# Nanobody mutations against a bacterial ATP-binding protein

The target was a bacterial ATP-binding protein, possibly a single domain of it. The site lay across helices, where hydrophobic side chains sat among acidic and polar ones. All structures and outcomes here were predicted by computation, and real binding may differ.

Target sequence: MTEIFGDFIEDLPTGTEYLILGFSPASIPLKQRWRNNGLSADFLADYLTTFFPNSDEIASHSHKKAEIQCAVSYIANELLENAMKFSMETQGYPISIQLHLNSERIIFVTTNSICWEKVKGFQAFLKRLSTEDPIELYIEQLEKNAREGNSNASGVGFLSMINDYGAKIGWKFQDMNGEQKALAVTTMVQILL

Starting nanobody: QVQLVESGGGLVQPGGSLRLSCVASGFTSNFPGANWFRQAPGKEREFVAGVFRIGDRTYYADSVKGRFTVSRDDAKNTVYLQMNSLKPEDTGVYYCKRIGTNPGLNLWGQGTQVTVSS

Here is the predicted structure of the unmutated complex.
């Protein structure tokens, strides 16, 4: 069974450039995995800079390049950290992140698993993203996180992407093969150039 | 290692003003935005005000709208909270947190004490 939320493109546009990073679950200490997320996000942001040298003769493109690089590093790091949190609860399902670039947009695609117990709560939150004011929802989530002292703050990360960077975000839930009590989740984040 | 340091608290009479600062160290680029929280004795931490990284969009809890203003100085990696028309209910320890990722779940700085009393 497949369920789609938000702005999800099932057939990616033919892009000229892409990069895929994959991660094996559970074989390394958690602290090292968090550090690797940051390095991977910075690498993706740096990789993107190779597509803007053609425009560095124009000063306005240099300022836009720096803003885009910061956005890519932030978004990739948030996506990897969210993917890691969900996959740790399902005992080491694989995680990947893809970066696709074309003339119109940057598309991030991450895959991870989510355990059945969390699916309905997460999907209920995704429905709120489509119907409620994103700043008001952001404040609500910040207060919940501060009050409860936990990091069920994946929504805070997505709301930061929407509010701060104008991101369009979509999610696709799919059944996993096997008897795991989990679904595969693909998250897509789009930034218009 | 990114560290955020709050300052500018003190004792003030009702109706008075204070300006709090949140200075980031360990960044090599512009400050990424911040959220201010406060905690009164015996109460849970609550959101006060914030500013996003891109643009000058600010946002406020209903209890402080019209009285508090968030601003930032990217050159100094600093976010400010200007607090006007202070009330005894504003008393508490004020904290700032970076917008975005992964401080440890309960890693809050020392904060800065604001006391509003006649």
């Amino acid at each position: 069974m497949t369920e789609i939320f938000g702005d999800f493109i099932e057939d990616l546009p033919t892009g000229t450039e892409y990069l895929i990073l994959g991660f094996s679950p559970a074989s390394i200490p958690l602290k090292q995995r968090w550090r690797n997320n940051g390095l991977s996000a910075d690498f993706l942001a740096d990789y993107l800079t190779t597509f803007f040298p053609n425009s560095d003769e124009i000063a306005s493109h240099s300022h836009k390049k720096a803003e885009i690089q910061c956005a890519v590093s932030y978004i990739a790091n948030e996506l990897l950290e969210n993917a890691m949190k969900f996959s740790m609860e399902t005992q080491g399902y694989p995680i990947s992140i893809q970066l696709h670039l074309n003339s119109e947009r940057i598309i991030f695609v991450t895959t991870n698993s989510i355990c059945w117990e969390k699916v309905k709560g997460f999907q209920a939150f995704l429905k709120r993203l489509s119907t409620e004011d994103p700043i008001e929802l952001y404040i609500e989530q910040l207060e919940k996180n501060a009050r409860e002292g936990n990091s069920n703050a994946s929504g805070v990360g997505f709301l930061s992407m929407i509010n701060d960077y104008g991101a369009k975000i979509g999610w696709k839930f799919q059944d996993m093969n096997g008897e795991q009590k989990a679904l595969a989740v693909t998250t897509m984040v789009q930034i218009l150039l | 290692q990114v560290q955020l340091v709050e300052s500018g608290g003190g004792l003030v009479q009702p109706g008075g003003s204070l300006r709090l600062s949140c200075v980031a160290s360990g960044f090599t680029s512009n400050f990424p935005g911040a959220n201010w929280f406060r905690q009164a004795p015996g109460k849970e931490r609550e959101f006060v005000a914030g500013v996003f990284r891109i643009g000058d969009r600010t946002y406020y809890a209903d209890s402080v709208k019209g009285r508090f203003t968030v601003s930032r100085d990217d050159a100094k990696n600093t976010v400010y909270l200007q607090m006007n028309s202070l009330k005894p209910e504003d008393t508490g320890v004020y904290y700032c947190k970076r917008i975005g990722t992964n401080p440890g779940l309960n890693l809050w700085g020392q904060g800065t004490q604001v006391t509003v009393s006649s």

Numbering runs sequentially along each chain, without an antibody scheme. The nanobody's framework residues Phe37, Phe47 and Trp108 covered the target stretch from Ile139 to Ala146, while its CDR2 loop met target Ile135, Tyr138 and Asn163 to Tyr165. Each candidate carried mutations to the template, the best nanobody up to that point.

## Tyrosine 59 to leucine, asparagine 106 to leucine

For this variant, predicted affinity declined. In CDR2, Tyr59 had rested against target Ile135, Tyr138 and Ile139, whereas leucine reached only Ile139. Leu106 in CDR3 met target Asn150 and the binder shifted, so neither mutation could be blamed alone.

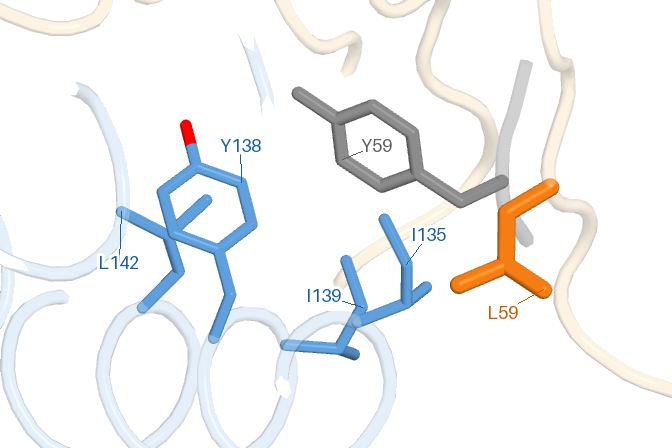
Tyrosine 59 to leucine beside target Ile135, Tyr138, Ile139 and Leu142, with the old side chain gray, the new orange and the target blue. Only one of the repeated predictions is pictured each time, with dashes for its possible hydrogen bonds; the text follows the consensus of the predictions, so the two can differ.

## Proline 32 to isoleucine, proline 103 to lysine

Given these mutations in CDR1 and CDR3, the binder was expected to bind better, and it became the template. Neither position touched the target consistently, before or after, although a shift brought binder Ile54 against target Glu67. Removing prolines may have let the loops resettle, but the contacts gave no clear explanation.

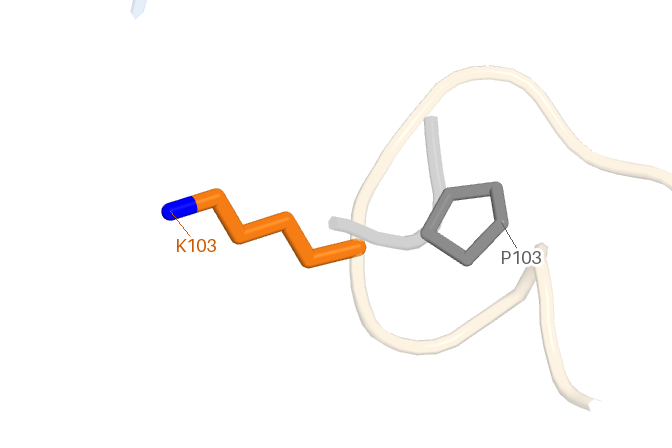
Proline 103 to lysine, with no target residue near enough to draw.

## Threonine 101 to arginine

The computed verdict on this CDR3 mutation was neutral, and the template stayed. Threonine had only grazed target Tyr74. Arginine lay against it, formed a salt bridge with target Asp42 and hydrogen-bonded to Ser73 and Asn77. The cost of desolvating and immobilizing a long, charged side chain may have offset those gains.

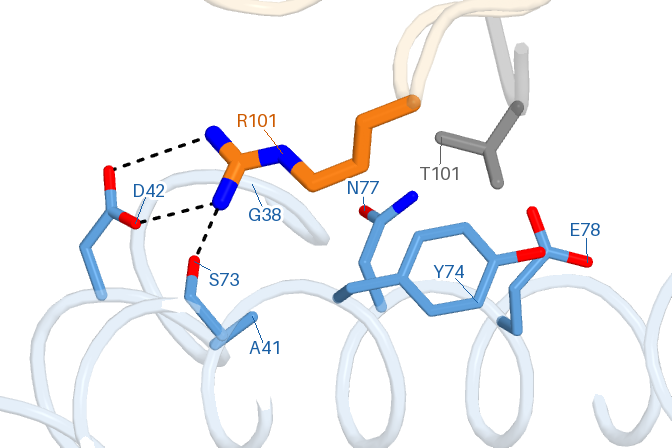
Threonine 101 to arginine among target Asp42, Ser73, Tyr74 and Asn77.

## Phenylalanine 52 to leucine, tyrosine 59 to valine

These CDR2 mutations hurt predicted binding badly. Phe52 had spanned target Ile135, Tyr138, Asn163 and Asp164, but leucine kept only Tyr138, which Val59 failed to reach. Two smaller side chains probably left the patch poorly covered.

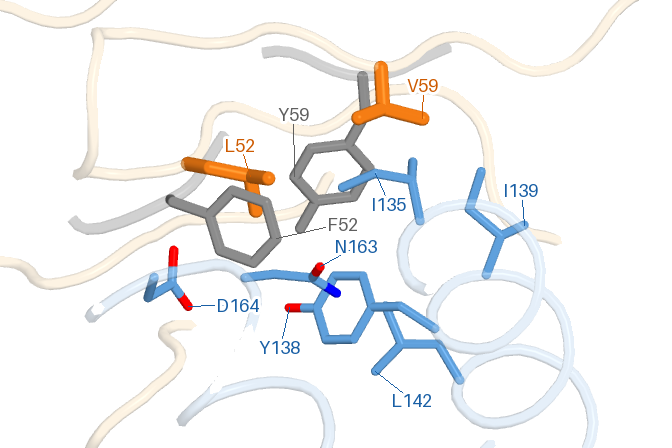
Phenylalanine 52 to leucine and tyrosine 59 to valine near target Ile135, Tyr138, Ile139 and Asn163.

## Arginine 57 to tyrosine, tyrosine 59 to leucine

In the model, this variant seemed to bind far less strongly than the template. It gave up Arg57's hydrogen bond to the target's Asn163 backbone along with the ring at 59. It could not be placed reliably on the target, leaving its new contacts unknown.

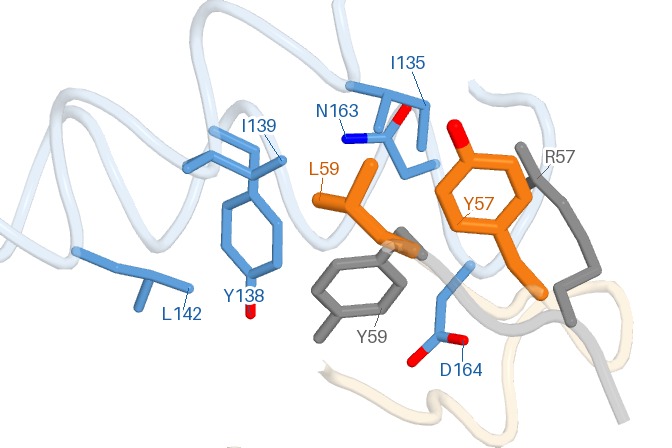
Arginine 57 to tyrosine and tyrosine 59 to leucine, overlaid on the earlier pose near target Ile135, Tyr138 and Asn163.

## Arginine 57 to serine, isoleucine 99 to leucine

The verdict on this pair was reduced predicted binding. The short serine lost arginine's hydrogen bond to target Asn163, while position 99 in CDR3 still only brushed the target. The lost bond was a plausible but unisolated cause, since the pose also moved.

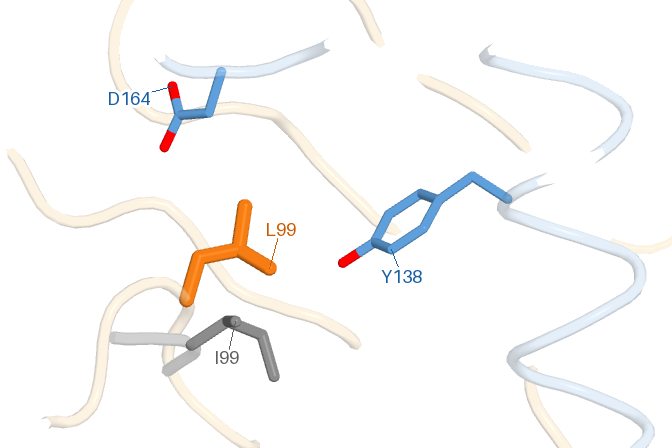
Isoleucine 99 to leucine near target Tyr138 and Asp164, with the old binder overlaid on the new pose.

## Asparagine 35 to threonine, phenylalanine 52 to tryptophan

For this variant, modelled affinity fell. Position 35 in CDR1 stayed marginal, while Trp52 gained target Ile139 and lost Asp164. The larger ring may have displaced the binder, whose Phe47 left target Leu142 and whose Arg57 lost its hydrogen bond.

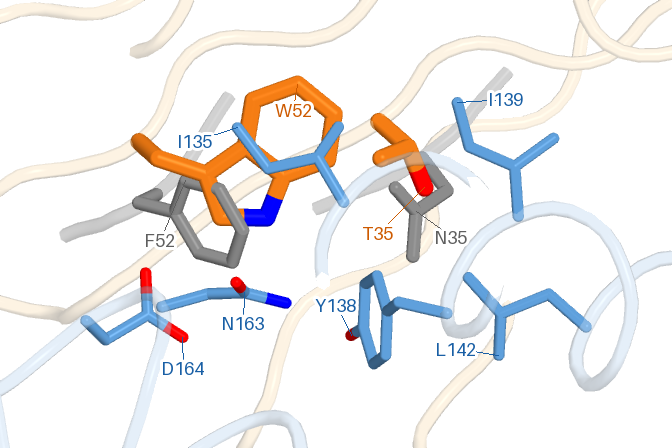
Asparagine 35 to threonine and phenylalanine 52 to tryptophan near target Tyr138, Ile139, Leu142 and Asn163.

## Phenylalanine 52 to tyrosine

Given tyrosine at 52, the binder was predicted to bind worse. The ring kept target Ile135 and Tyr138 but lost Asn163 and Asp164, and binder Arg57 again lost its bond. A single added hydroxyl sufficed, suggesting a snug space with little tolerance for polar additions.

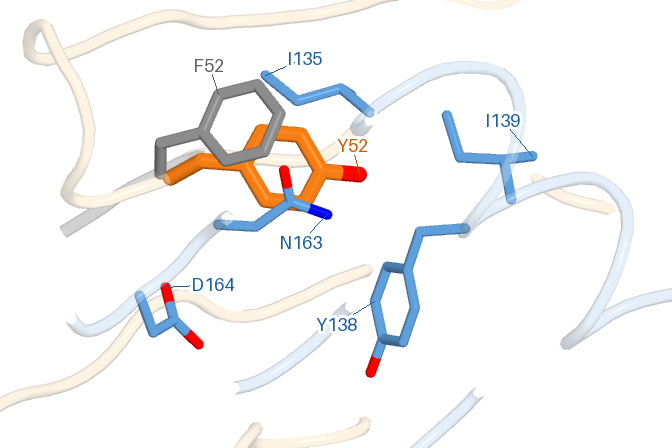
Phenylalanine 52 to tyrosine near target Ile135, Tyr138, Asn163 and Asp164, with the old binder overlaid on the new pose.

## Isoleucine 54 to proline

This CDR2 mutation was scored a large predicted loss. Isoleucine had touched target Glu67 and Tyr165, and proline kept only Tyr165. Binder Arg53 also lost its backbone hydrogen bond to target Asp164, perhaps because proline's constrained backbone reshaped the loop.

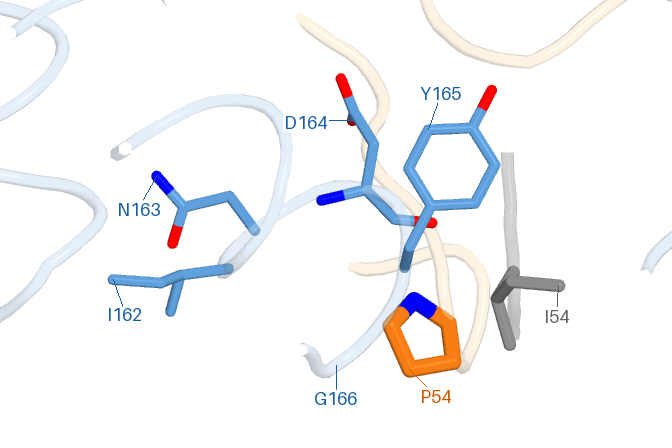
Isoleucine 54 to proline near target Asp164 and Tyr165, with the old binder overlaid on the new pose.

## Tyrosine 59 to glutamate

Glutamate at 59 hurt computed binding severely. It still touched target Ile135 and Ile139 but lost Tyr138, and binder Phe52 slipped off target Asn163 and Asp164. A carboxylate probably suited this greasy patch poorly, especially with target acids nearby.

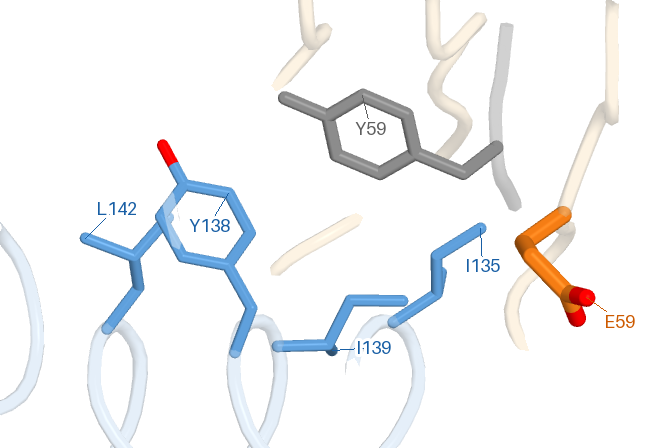
Tyrosine 59 to glutamate beside target Ile135, Tyr138 and Ile139.

## Tyrosine 59 to arginine

The arginine variant seemed, in prediction, to bind less strongly than the template. It formed salt bridges with target Asp133 and Glu136 and kept both isoleucines, but it too lost Tyr138. Complementary charge apparently could not replace the ring's fit.

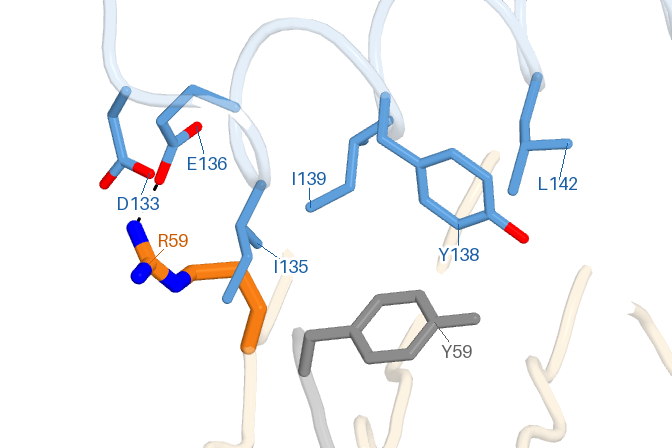
Tyrosine 59 to arginine among target Asp133, Ile135, Glu136, Tyr138 and Ile139.

## Isoleucine 54 to methionine, isoleucine 99 to aspartate

The verdict here was essentially unchanged predicted binding, and the template stayed. Methionine, also hydrophobic, kept isoleucine's contacts with target Glu67 and Tyr165. Position 99 still only skimmed target Tyr138, which may explain why a charge was tolerated.

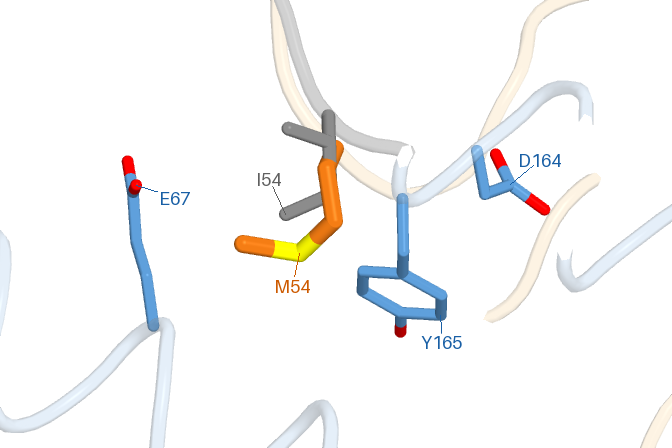
Isoleucine 54 to methionine near target Glu67, Asp164 and Tyr165.

## Tyrosine 59 to leucine, threonine 101 to alanine

For this variant, predicted affinity dropped steeply. Leu59 held only target Ile135, and Ala101 lost threonine's faint touch on target Tyr74. Their shares were not separated, but the result matched the other replacements of Tyr59.

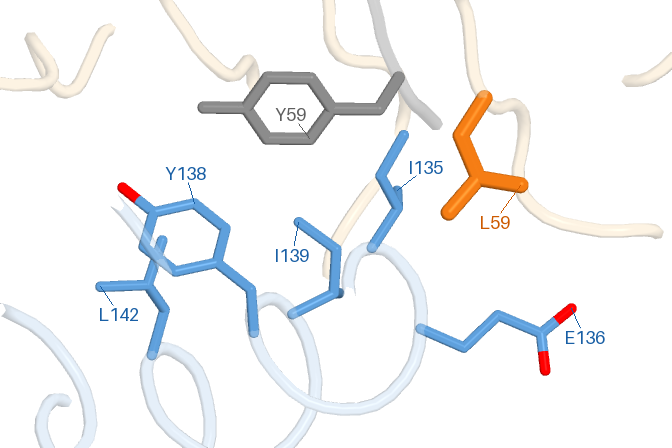
Tyrosine 59 to leucine beside target Ile135, Tyr138 and Ile139.

## Phenylalanine 52 to leucine

Given this mutation alone, the binder was expected to bind worse. Leucine kept target Ile135 and Asn163 but lost Tyr138 and Asp164. With smaller, larger and more polar replacements all faring worse, phenylalanine's particular shape appeared to matter.

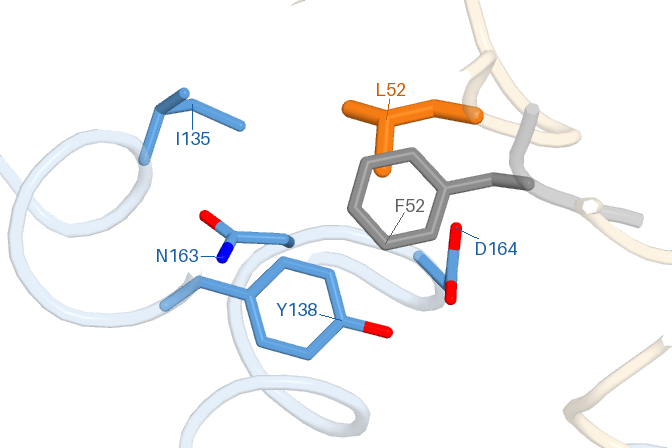
Phenylalanine 52 to leucine near target Ile135, Tyr138, Asn163 and Asp164.

## Glycine 33 to alanine, glycine 55 to serine

This pair was scored a predicted gain and became the template. Neither glycine had made lasting contact. Ala33 in CDR1 grazed target Tyr138, while Ser55 in CDR2 hydrogen-bonded to target Asp164 through both backbone and side chain. As the pose shifted, binder Thr101 gained a hydrogen bond, and Arg53 and Arg57 lost theirs. Serine's hydroxyl, a natural partner for aspartate, was the likelier contributor, though it was not tested alone.

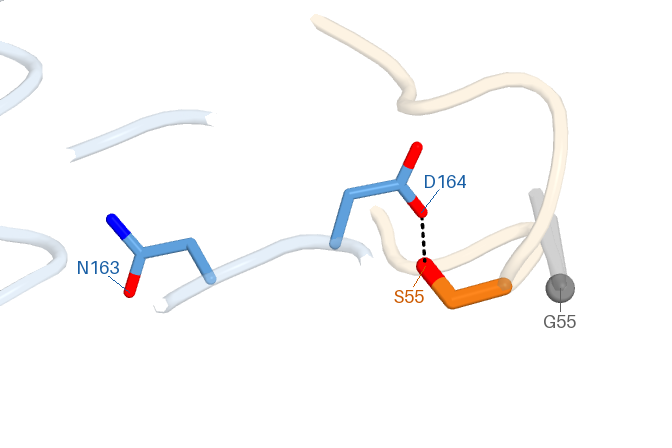
Glycine 55 to serine beside target Asn163 and Asp164.

## Tyrosine 59 to arginine, isoleucine 99 to asparagine

These mutations hurt predicted binding. Arg59 traded target Tyr138 for Ile139, this time without salt bridges, and Asn99 remained peripheral. Binder Glu44 also lost a salt bridge to target Arg147. The new template apparently still depended on the ring at 59.

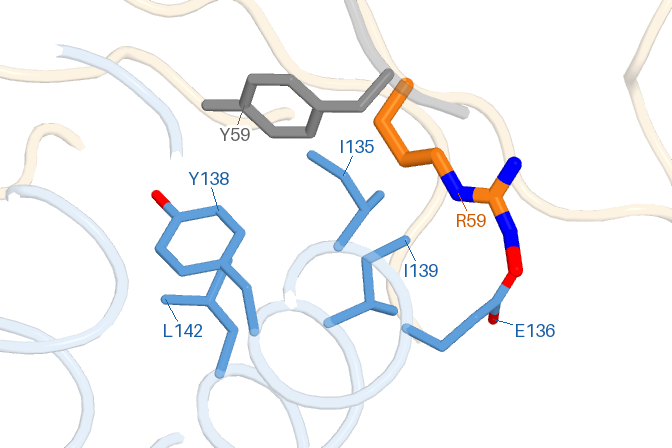
Tyrosine 59 to arginine near target Ile135, Glu136, Tyr138 and Ile139.

## Isoleucine 54 to tyrosine

This variant seemed to bind more strongly than the template in the model, and replaced it. Tyrosine kept target Glu67 and Tyr165 but gave up isoleucine's contacts with Cys70 and Asp164. A broad ring may have fitted the remaining pair better, though the contacts alone did not explain the gain.

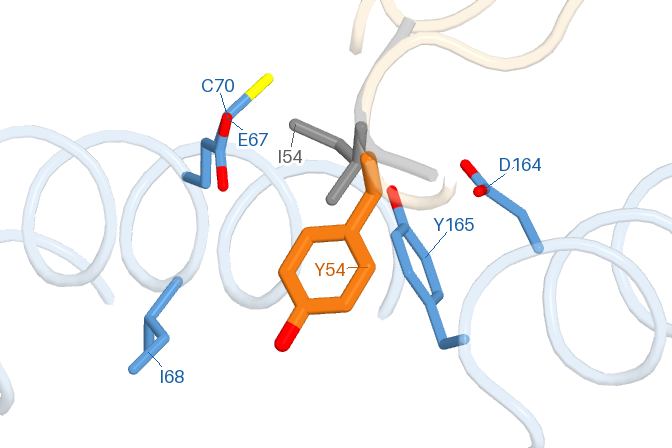
Isoleucine 54 to tyrosine among target Glu67, Cys70, Asp164 and Tyr165.

## Isoleucine 32 to leucine, tyrosine 54 to glycine

The verdict on this pair was sharply reduced predicted binding. Leu32 lay against target Tyr74, as isoleucine had by then. Gly54 made a backbone hydrogen bond to target Asp164 but abandoned Glu67 and Tyr165, so the missing side chain was the probable cause.

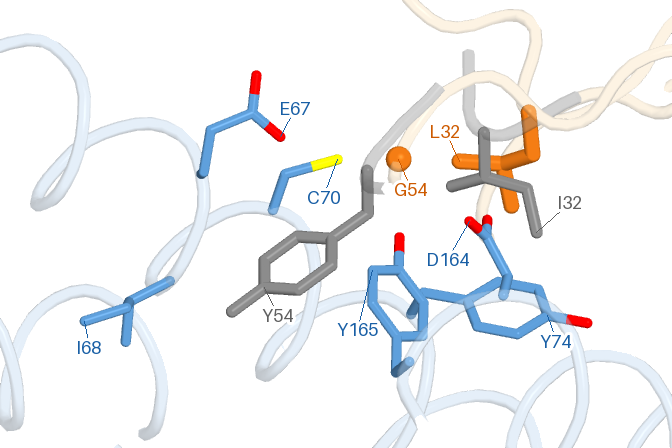
Isoleucine 32 to leucine and tyrosine 54 to glycine near target Glu67, Tyr74, Asp164 and Tyr165.

## What this target wants from a binder

The best design carried Ile32, Ala33, Tyr54, Ser55 and Lys103. It was predicted to bind far better than the starting nanobody, with a confidently modelled interface.

Final nanobody: QVQLVESGGGLVQPGGSLRLSCVASGFTSNFIAANWFRQAPGKEREFVAGVFRYSDRTYYADSVKGRFTVSRDDAKNTVYLQMNSLKPEDTGVYYCKRIGTNKGLNLWGQGTQVTVSS

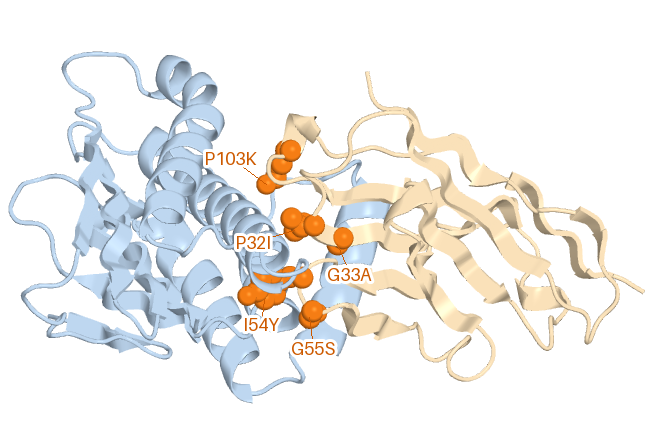
The final complex, with the target pale blue, the binder pale orange and the changed side chains as orange spheres.

The predictions favored an aromatic CDR2: phenylalanine at 52 against target Tyr138, Asn163 and Asp164, tyrosine at 59 against Ile135 and Tyr138, and a substantial side chain at 54, preferably tyrosine, against Glu67 and Tyr165. They also favored serine at 55, bonding to target Asp164, together with alanine at 33. Binder Ile32 and Lys103, introduced together, ultimately met target Tyr74 and formed a salt bridge with Glu78, respectively. The framework aromatics at 37, 47 and 108 covered target Ile139 to Ala146, but were never varied.

The predictions disfavored every tested replacement of binder Phe52 or Tyr59, and proline or glycine at 54. Arg57 was replaced only in pairs, both of which fared worse. New salt bridges from 59 or 101 brought no predicted gain, suggesting that close fit around target Tyr138 and Asp164 mattered more than added charge.